# A nanobody on the helical face of a TetR regulator

The surface this nanobody covers is mostly helical, with aromatic and aliphatic side chains lying among charged ones and a loop alongside. It belongs to a TetR family transcriptional regulator from Oceanospirillaceae.

Target sequence: MNNNNDSRPAPDGKAELKYRGRRTSREKSEQRRRQILEATMRIIVRDGVRGVRHRAVAAEAEVPLAATTYYFKDIHELIADAFTLYTEWALAYVQKFASEFRDTARDIRGYDMTDPRQQLEAIERLVTSLSGFSRGKLAEDTRMLISEQAFRYEVFVEDRVRRLALMHRKALTEAVREITMLMGSQMVEEDTAIVMAILHSVEYQLLLDEGDSDAPERILRRYLSMLLPMLVQPEL

Starting nanobody: EVQLVESGGGLVQPGRSLTLSCAASGFDVSKYVMGWYRQAPGKQRELVAAIYGSGGYNADSVKGRFTISRDNAKNSIYLQMNSLRPEDTALYYCAAFDPRAFKAYWGQGTQVTVSS

Co-folded model of the target and the binder:
């Protein structure tokens, strides 16, 4: 709405930005901007993307209405930046679980997959590791899982948000790919895609039942149990 | 009350190394998503690195050069910055994210200046 680059007041404002007080003002300005983005995420979780309006955000952030329009000239910019902020916070969660998936795969590599008991133990380790990713988001806060679902259905995406999302999706996909390769899949890309789709589906189910069922583990166990025996077979 | 205090900034020559520290109080760093952000003059604040549990993330612009770490006994995080470049010049902030409240806590920042 307002273009704050209308700088009629101070042609040499750049010289003033070198003072220590200017940095303090800058810090308060950045803090205010981030408070608005945080409030926007809370509204998205509570009321959905359609609930995001300048007046609602100002009330939620406890800032003047003018502050929201000063930092974000339209609502679409505000929504996109809120998802960018959320994605920045979520990156470490993704990398933590990608690392844990790879560690699980590395440990199972030492198992004798021709031994039915070790095969069963490998499946149970994988089920626990994969479901733990989705259950970890629930255990931290259901708002985090709600945020993930809202993020998936956003109808417009800024390039930087898309790049961040692709980066941590790639990390998870590569870790799952190592699992499907360990299991001897002859269609690694397809089996990886199926496991990723199962993970996305069980996240939605966990949201609906608030973690009250073992359906995620039953679904993962069913698929992995079908996949592993099918892939371990004698020479033609 | 949550406090984050950064230290270790300064003036360094290109190609050299610097280690930033962030001491936290009022919460357990192992329970939060901890991160380093930077803000160069005239630019928006950007995520540099983040850590949670055993997982760490680095932005593409610093991948292979910067490493985030955590010391739970000292309730602190660190940023090891190697092969510094003039474009790394910025005010570096420590941040802690509480996902339960959708609230981030910020330090006051420490200046890193990379110039010949």
């Amino acid at each position: 709405m307002n273009n704050n680059n209308d700088s009629r007041p101070a042609p040499d404002g750049k010289a003033e930005l070198k003072y220590r007080g200017r940095r303090t003002s800058r810090e308060k300005s950045e803090q205010r901007r981030r408070q608005i983005l945080e409030a926007t995420m809370r509204i998205i979780v509570r009321d959905g993307v359609r609930g995001v309006r300048h007046r609602a955000v100002a009330a939620e952030a406890e800032v003047p209405l003018a502050a929201t329009t000063y930092y974000f000239k339209d609502i679409h910019e505000l929504i996109a930046d809120a998802f960018t902020l959320y994605t920045e916070w979520a990156l470490a969660y993704v990398q933590k679980f990608a690392s844990e998936f790879r560690d699980t795969a590395r440990d199972i590599r030492g198992y004798d997959m021709t031994d039915p008991r070790q095969q069963l133990e490998a499946i149970e380790r994988l089920v626990t590791s994969l479901s733990g990713f989705s259950r970890g988001k629930l255990a931290e806060d259901t708002r985090m899982l709600i945020s993930e679902q809202a993020f998936r259905y956003e109808v417009f995406v800024e390039d930087r948000v898309r790049r961040l999302a692709l980066m941590h999706r790639k990390a998870l996909t590569e870790a799952v790919r190592e699992i499907t390769m360990l299991m001897g899949s002859q269609m690694v890309e397809e089996d990886t895609a199926i496991v990723m789709a199962i993970l996305h589906s069980v996240e939605y189910q966990l949201l609906l039942d608030e973690g009250d069922s073992d359906a995620p583990e039953r679904i993962l166990r069913r698929y992995l149990s079908m996949l592993l025996p099918m892939l371990v077979q004698p020479e033609l | 009350e949550v406090q984050l205090v950064e230290s270790g900034g300064g003036l360094v020559q290109p190609g050299r190394s610097l280690t930033l520290s962030c001491a936290a109080s009022g919460f357990d760093v192992s329970k939060y998503v901890m991160g380093w952000y930077r803000q160069a003059p005239g630019k928006q604040r950007e995520l540099v690195a983040a850590i949670y549990g055993s997982g760490g993330y680095n932005a593409d612009s610093v991948k292979g050069r910067f490493t985030i770490s955590r010391d739970n006994a000292k309730n602190s995080i660190y940023l090891q910055m190697n092969s510094l470049r003039p474009e790394d010049t910025a005010l570096y902030y420590c941040a802690a994210f509480d996902p339960r409240a959708f609230k981030a806590y910020w330090g006051q920042g420490t200046q890193v200046t990379v110039s010949s």

Each effect below is computed from a predicted structure, so neither structures nor outcomes are measured. Residues are numbered sequentially along each chain, without an antibody scheme. Each candidate carries edits to the template, the best binder so far.

## CDR3 and the surface around the target's Trp89

The first candidate makes two CDR3 edits, Pro99Phe and Ala104Glu, and the modelled interface improves greatly. Proline only grazes the target's Asp141 and Met144, whereas phenylalanine rests against both and reaches Tyr86, Trp89 and Ala90. Glu104 keeps alanine's backbone hydrogen bond to the target's Glu38 and adds a salt bridge to Arg34, a hydrogen bond to Trp89 and packing against Glu38, Leu85 and Trp89. These gains seem to outweigh placing two acids close together, though neither edit can be credited alone. Both enter the template.

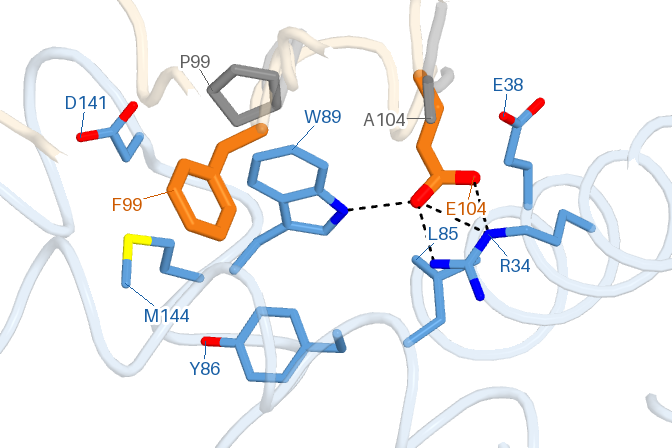
Pro99Phe and Ala104Glu near the target's Arg34, Glu38, Trp89 and Met144, with old side chains gray, new ones orange and target residues blue. These views use one predicted model apiece and draw its polar contacts as dashes; the text goes by what most predictions agree on, which may be fewer bonds.

With Gly53Glu in CDR2 and Ala96Lys in CDR3, the modelled interface deteriorates sharply. The original glycine just brushes the target's Lys96, and the alanine its Trp89. Long, charged replacements may not fit, but the candidate has no reliable pose to confirm this.

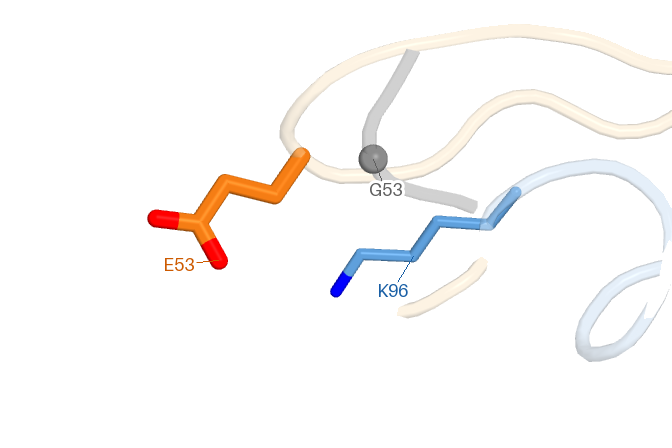
Gly53Glu beside the target's Lys96.

Pairing Gly53Gln with Glu104Asp makes the modelled interface deteriorate badly, and the binder's placement becomes uncertain. Aspartate keeps the charge but is one carbon shorter, so it may fall short of the target's Arg34 and Trp89. Losing the flexible Gly53, as the previous candidate also does, could equally be responsible.

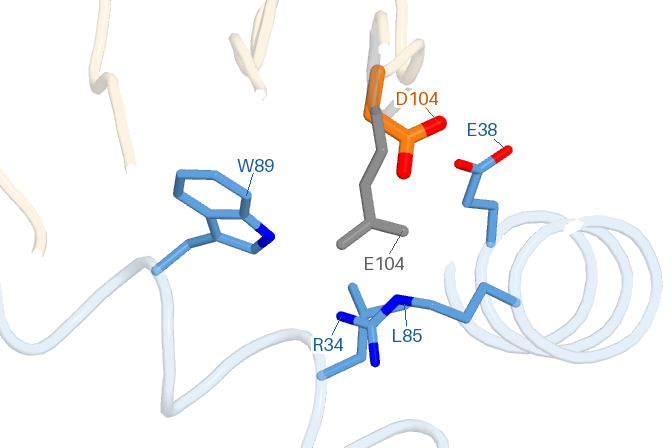
Glu104Asp laid onto the template's pose, with the target's Arg34, Glu38, Leu85 and Trp89.

## CDR2 and the helix beneath it

The next candidate combines Tyr52Leu in CDR2 with Phe97Met in CDR3, and the modelled interface deteriorates markedly. Leucine meets the same target residues as tyrosine: Ala92, Tyr93 and Lys96. Methionine stays on the target's Trp89 but loses Leu85, and several framework contacts with its Glu30 disappear. Flat rings may cover this surface better than aliphatic chains, although the contacts only partly explain so large a loss.

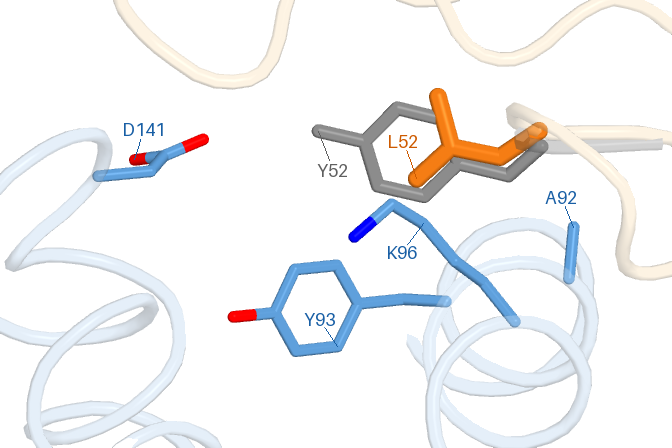
Tyr52Leu with the target's Ala92, Tyr93, Lys96 and Asp141.

Val33Pro in CDR1 arrives with Tyr52Phe and Ser54Asp in CDR2, and the modelled interface improves. Proline lies against the target's Trp89 as valine does, and phenylalanine keeps tyrosine's packing without the hydroxyl. Asp54 gives up a hydrogen bond to the target's Ser99 and sits near the like-charged Asp103, which looks unhelpful.

The visible gain is at the binder's unedited Tyr57, which now touches the target's Ala92 and Gln95 and hydrogen bonds to the backbone of Glu88. CDR2 may be settling more snugly, but the contacts do not reveal which edit helps. All three join the template.

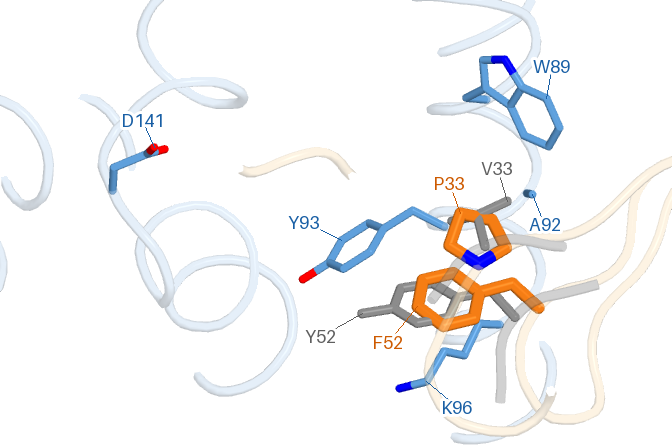
Tyr52Phe and Val33Pro with the target's Trp89, Ala92, Tyr93 and Lys96.

Gly55Leu and Tyr57His in CDR2, together with Arg100Lys in CDR3, cause the modelled interface to deteriorate severely. The binder adopts a different pose, with Leu55 on the target's Pro234 and His57 on its Thr114, away from the helix that Tyr57 covers. Arg100 forms a salt bridge with the target's Glu140 and a backbone hydrogen bond to Arg143, while lysine finds no consistent partner. New contacts in a new pose need not make up for those left behind.

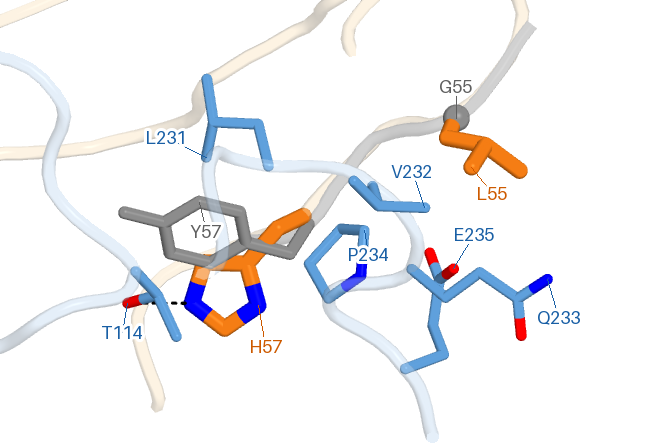
Tyr57His and Gly55Leu near the target's Thr114 and Pro234, with the old binder laid onto the new pose.

## The hydrophobic patch and its borders

When Pro33Tyr in CDR1 accompanies Phe102Trp in CDR3, the modelled interface deteriorates steeply. In the template, Pro33 touches the target's Trp89, and Phe102 nestles among its Met41, Arg42, Tyr86 and Arg143. Arginine's long stem can pack against a ring despite its charged tip. Both replacements are bulkier, so crowding is plausible, but no dependable pose emerges.

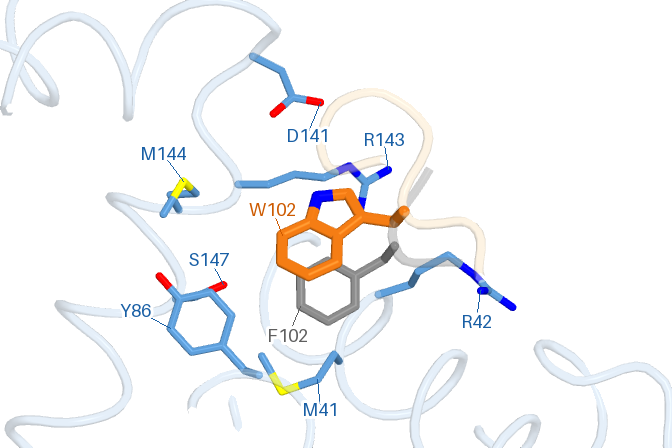
Phe102Trp laid onto the template's pose, among the target's Met41, Arg42, Tyr86 and Arg143.

Another candidate carries Asp54Gly and Gly56Ala in CDR2 with Ala95Lys in CDR3. Its modelled interface deteriorates heavily, leaving the pose unresolved. Removing Asp54 should ease repulsion from the target's Asp103, and Gly56 only skims its Gln95. Ala95, however, sits directly on the target's Trp89, where a long, charged lysine may lack room. That makes it a reasonable suspect, though it is not tested alone.

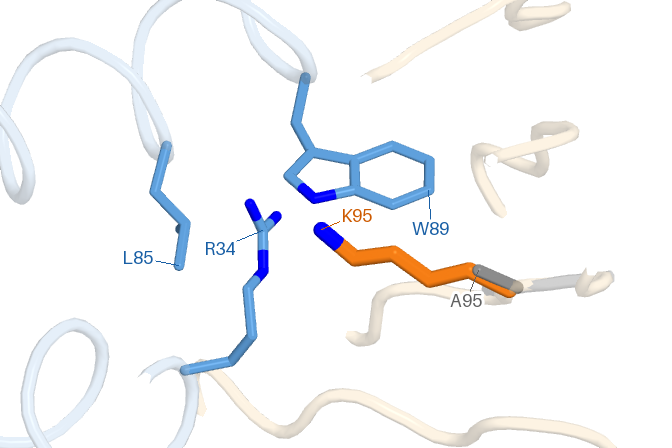
Ala95Lys laid onto the template's pose, near the target's Arg34, Leu85 and Trp89.

Under Phe97Asn and Phe102Tyr, both in CDR3, the modelled interface deteriorates greatly. Asparagine removes the ring that covers the target's Leu85 and Trp89, while tyrosine adds a hydroxyl to the ring beside its Met41 and Tyr86. Polar groups are costly to bury without a partner, which may be why this binder cannot be placed with confidence.

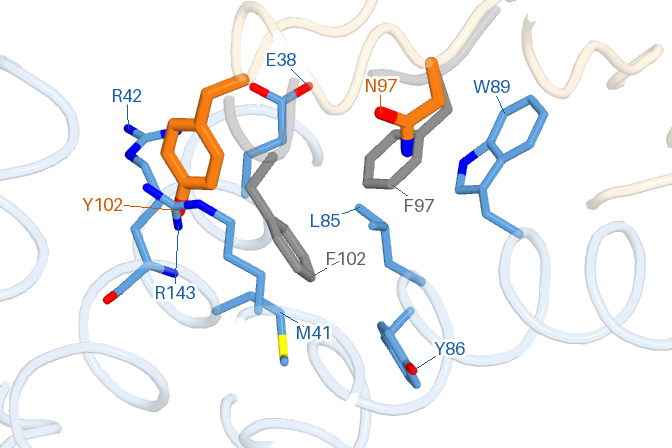
Phe102Tyr and Phe97Asn laid onto the template's pose, with the target's Met41, Leu85, Tyr86 and Trp89.

Phe52Trp, Phe97Met and Phe102Gln change the phenylalanine of CDR2 and two in CDR3, and the modelled interface deteriorates sharply. The ring over the target's Ala92, Tyr93 and Lys96 grows, while those against its Leu85 and Met41 vanish. Lost aromatic packing is a likely cost, but there is no trustworthy pose in which to check it.

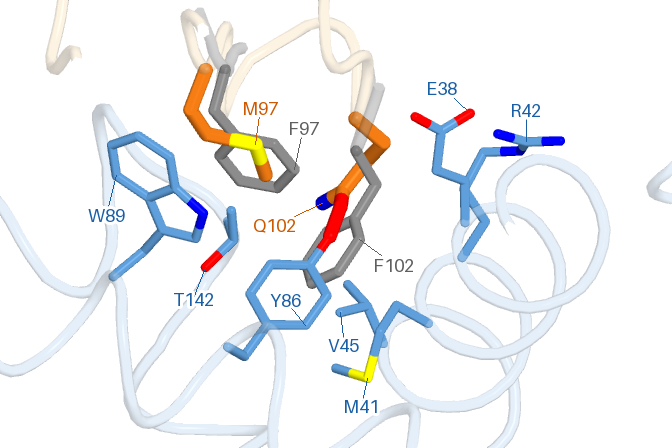
Phe102Gln and Phe97Met with the target's Met41, Arg42, Tyr86 and Trp89.

For Tyr57Ile in CDR2 plus Phe99Ile in CDR3, the modelled interface deteriorates by a wide margin, and no clear pose remains. Isoleucine's side chain cannot supply Tyr57's hydrogen bond to the backbone of the target's Glu88. Its branched shape may also fail to span the target's Tyr86, Trp89, Ala90 and Met144 as Phe99 does. At one or both positions, being hydrophobic appears insufficient.

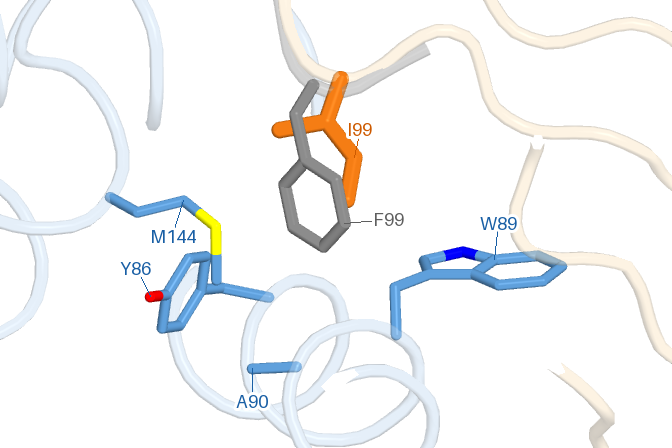
Phe99Ile laid onto the template's pose, with the target's Tyr86, Trp89, Ala90 and Met144.

## CDR3 and its charged neighbours

Phe99Pro and Glu104Ala restore two starting residues, and the modelled interface deteriorates drastically. The candidate lacks both the ring against the target's Trp89 and the acid paired with its Arg34, and its pose is uncertain. This mirrors the first candidate, suggesting that the pair still matters after the CDR1 and CDR2 edits.

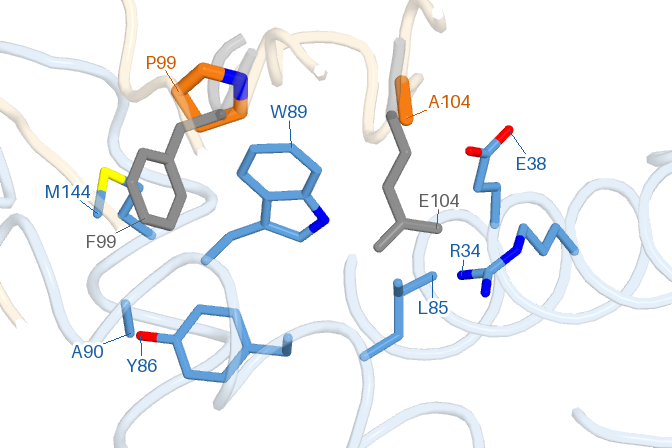
Phe99Pro and Glu104Ala with the target's Arg34, Glu38, Trp89 and Met144.

With Gly56Arg in CDR2 and Arg100Gly in CDR3, the modelled interface deteriorates badly. One edit puts a large side chain where glycine lightly touches the target's Gln95. The other removes the salt bridge to its Glu140 and may loosen CDR3. Without a reliable pose, either explanation remains possible.

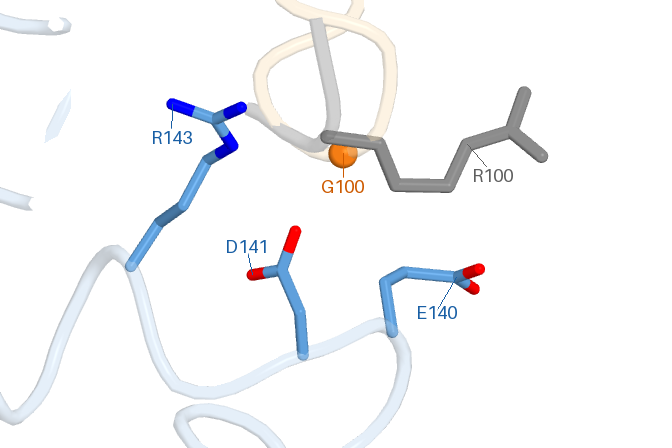
Arg100Gly laid onto the template's pose, beside the target's Glu140, Asp141 and Arg143.

Combining Phe97Met and Arg100Asn in CDR3 makes the modelled interface deteriorate markedly. Methionine again keeps the target's Trp89 and loses Leu85. The short, neutral asparagine only grazes target residues Glu140 to Arg143, forfeiting both the salt bridge and the backbone hydrogen bond. The pose also shifts, and the binder's Tyr37 loses its packing against the target's Arg34 and Glu88. New contacts with Trp89 apparently do not compensate.

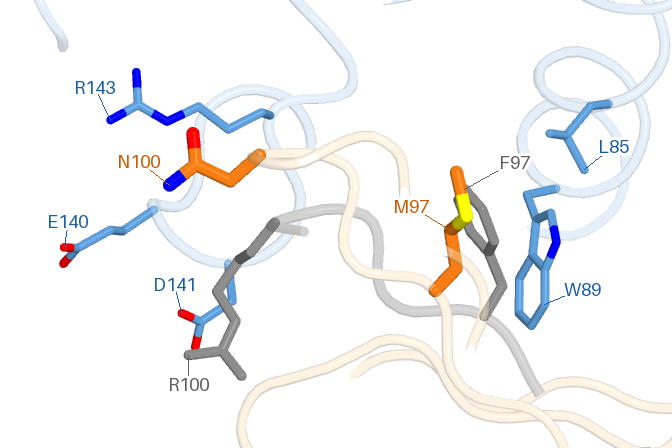
Arg100Asn and Phe97Met with the target's Leu85, Trp89, Glu140 and Arg143.

## The whole interface

The best design carries Val33Pro, Tyr52Phe, Ser54Asp, Pro99Phe and Ala104Glu. Its modelled interface is confidently predicted and improves greatly on the start.

Final nanobody: EVQLVESGGGLVQPGRSLTLSCAASGFDVSKYPMGWYRQAPGKQRELVAAIFGDGGYNADSVKGRFTISRDNAKNSIYLQMNSLRPEDTALYYCAAFDFRAFKEYWGQGTQVTVSS

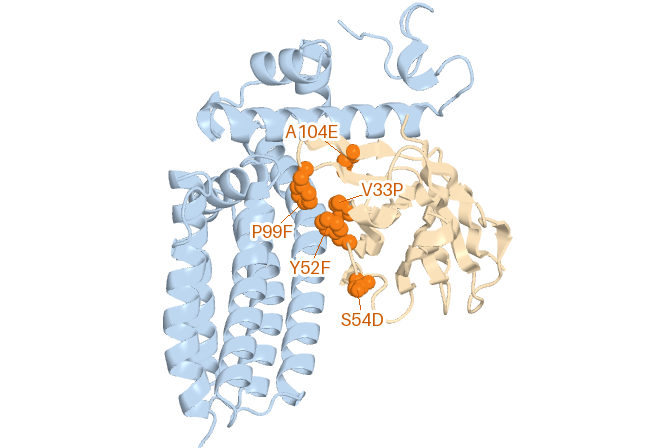
The final complex, with the target pale blue, the binder pale orange and side chains that differ from the start as orange spheres.

The predictions favor a binder that surrounds the target's Trp89, with compact residues at binder positions 33 and 95 and phenylalanines at 97 and 99. The binder's Phe102 extends this packing toward the target's Met41, while its Phe52 and Tyr57 cover the helix around the target's Ala92. Framework residues Tyr37, Arg45, Leu47 and Trp106 also make contact, though no candidate varies them.

Among charged residues, the predictions favor long side chains that reach a partner: the binder's Glu104 for the target's Arg34, and its Arg100 for the target's Glu140. They disfavor candidates that shorten those side chains, swap rings for aliphatic or polar groups, or add bulk at the CDR2 glycines and beside the target's Trp89. Because every candidate combines edits, these preferences are firmer as a pattern than at any single position.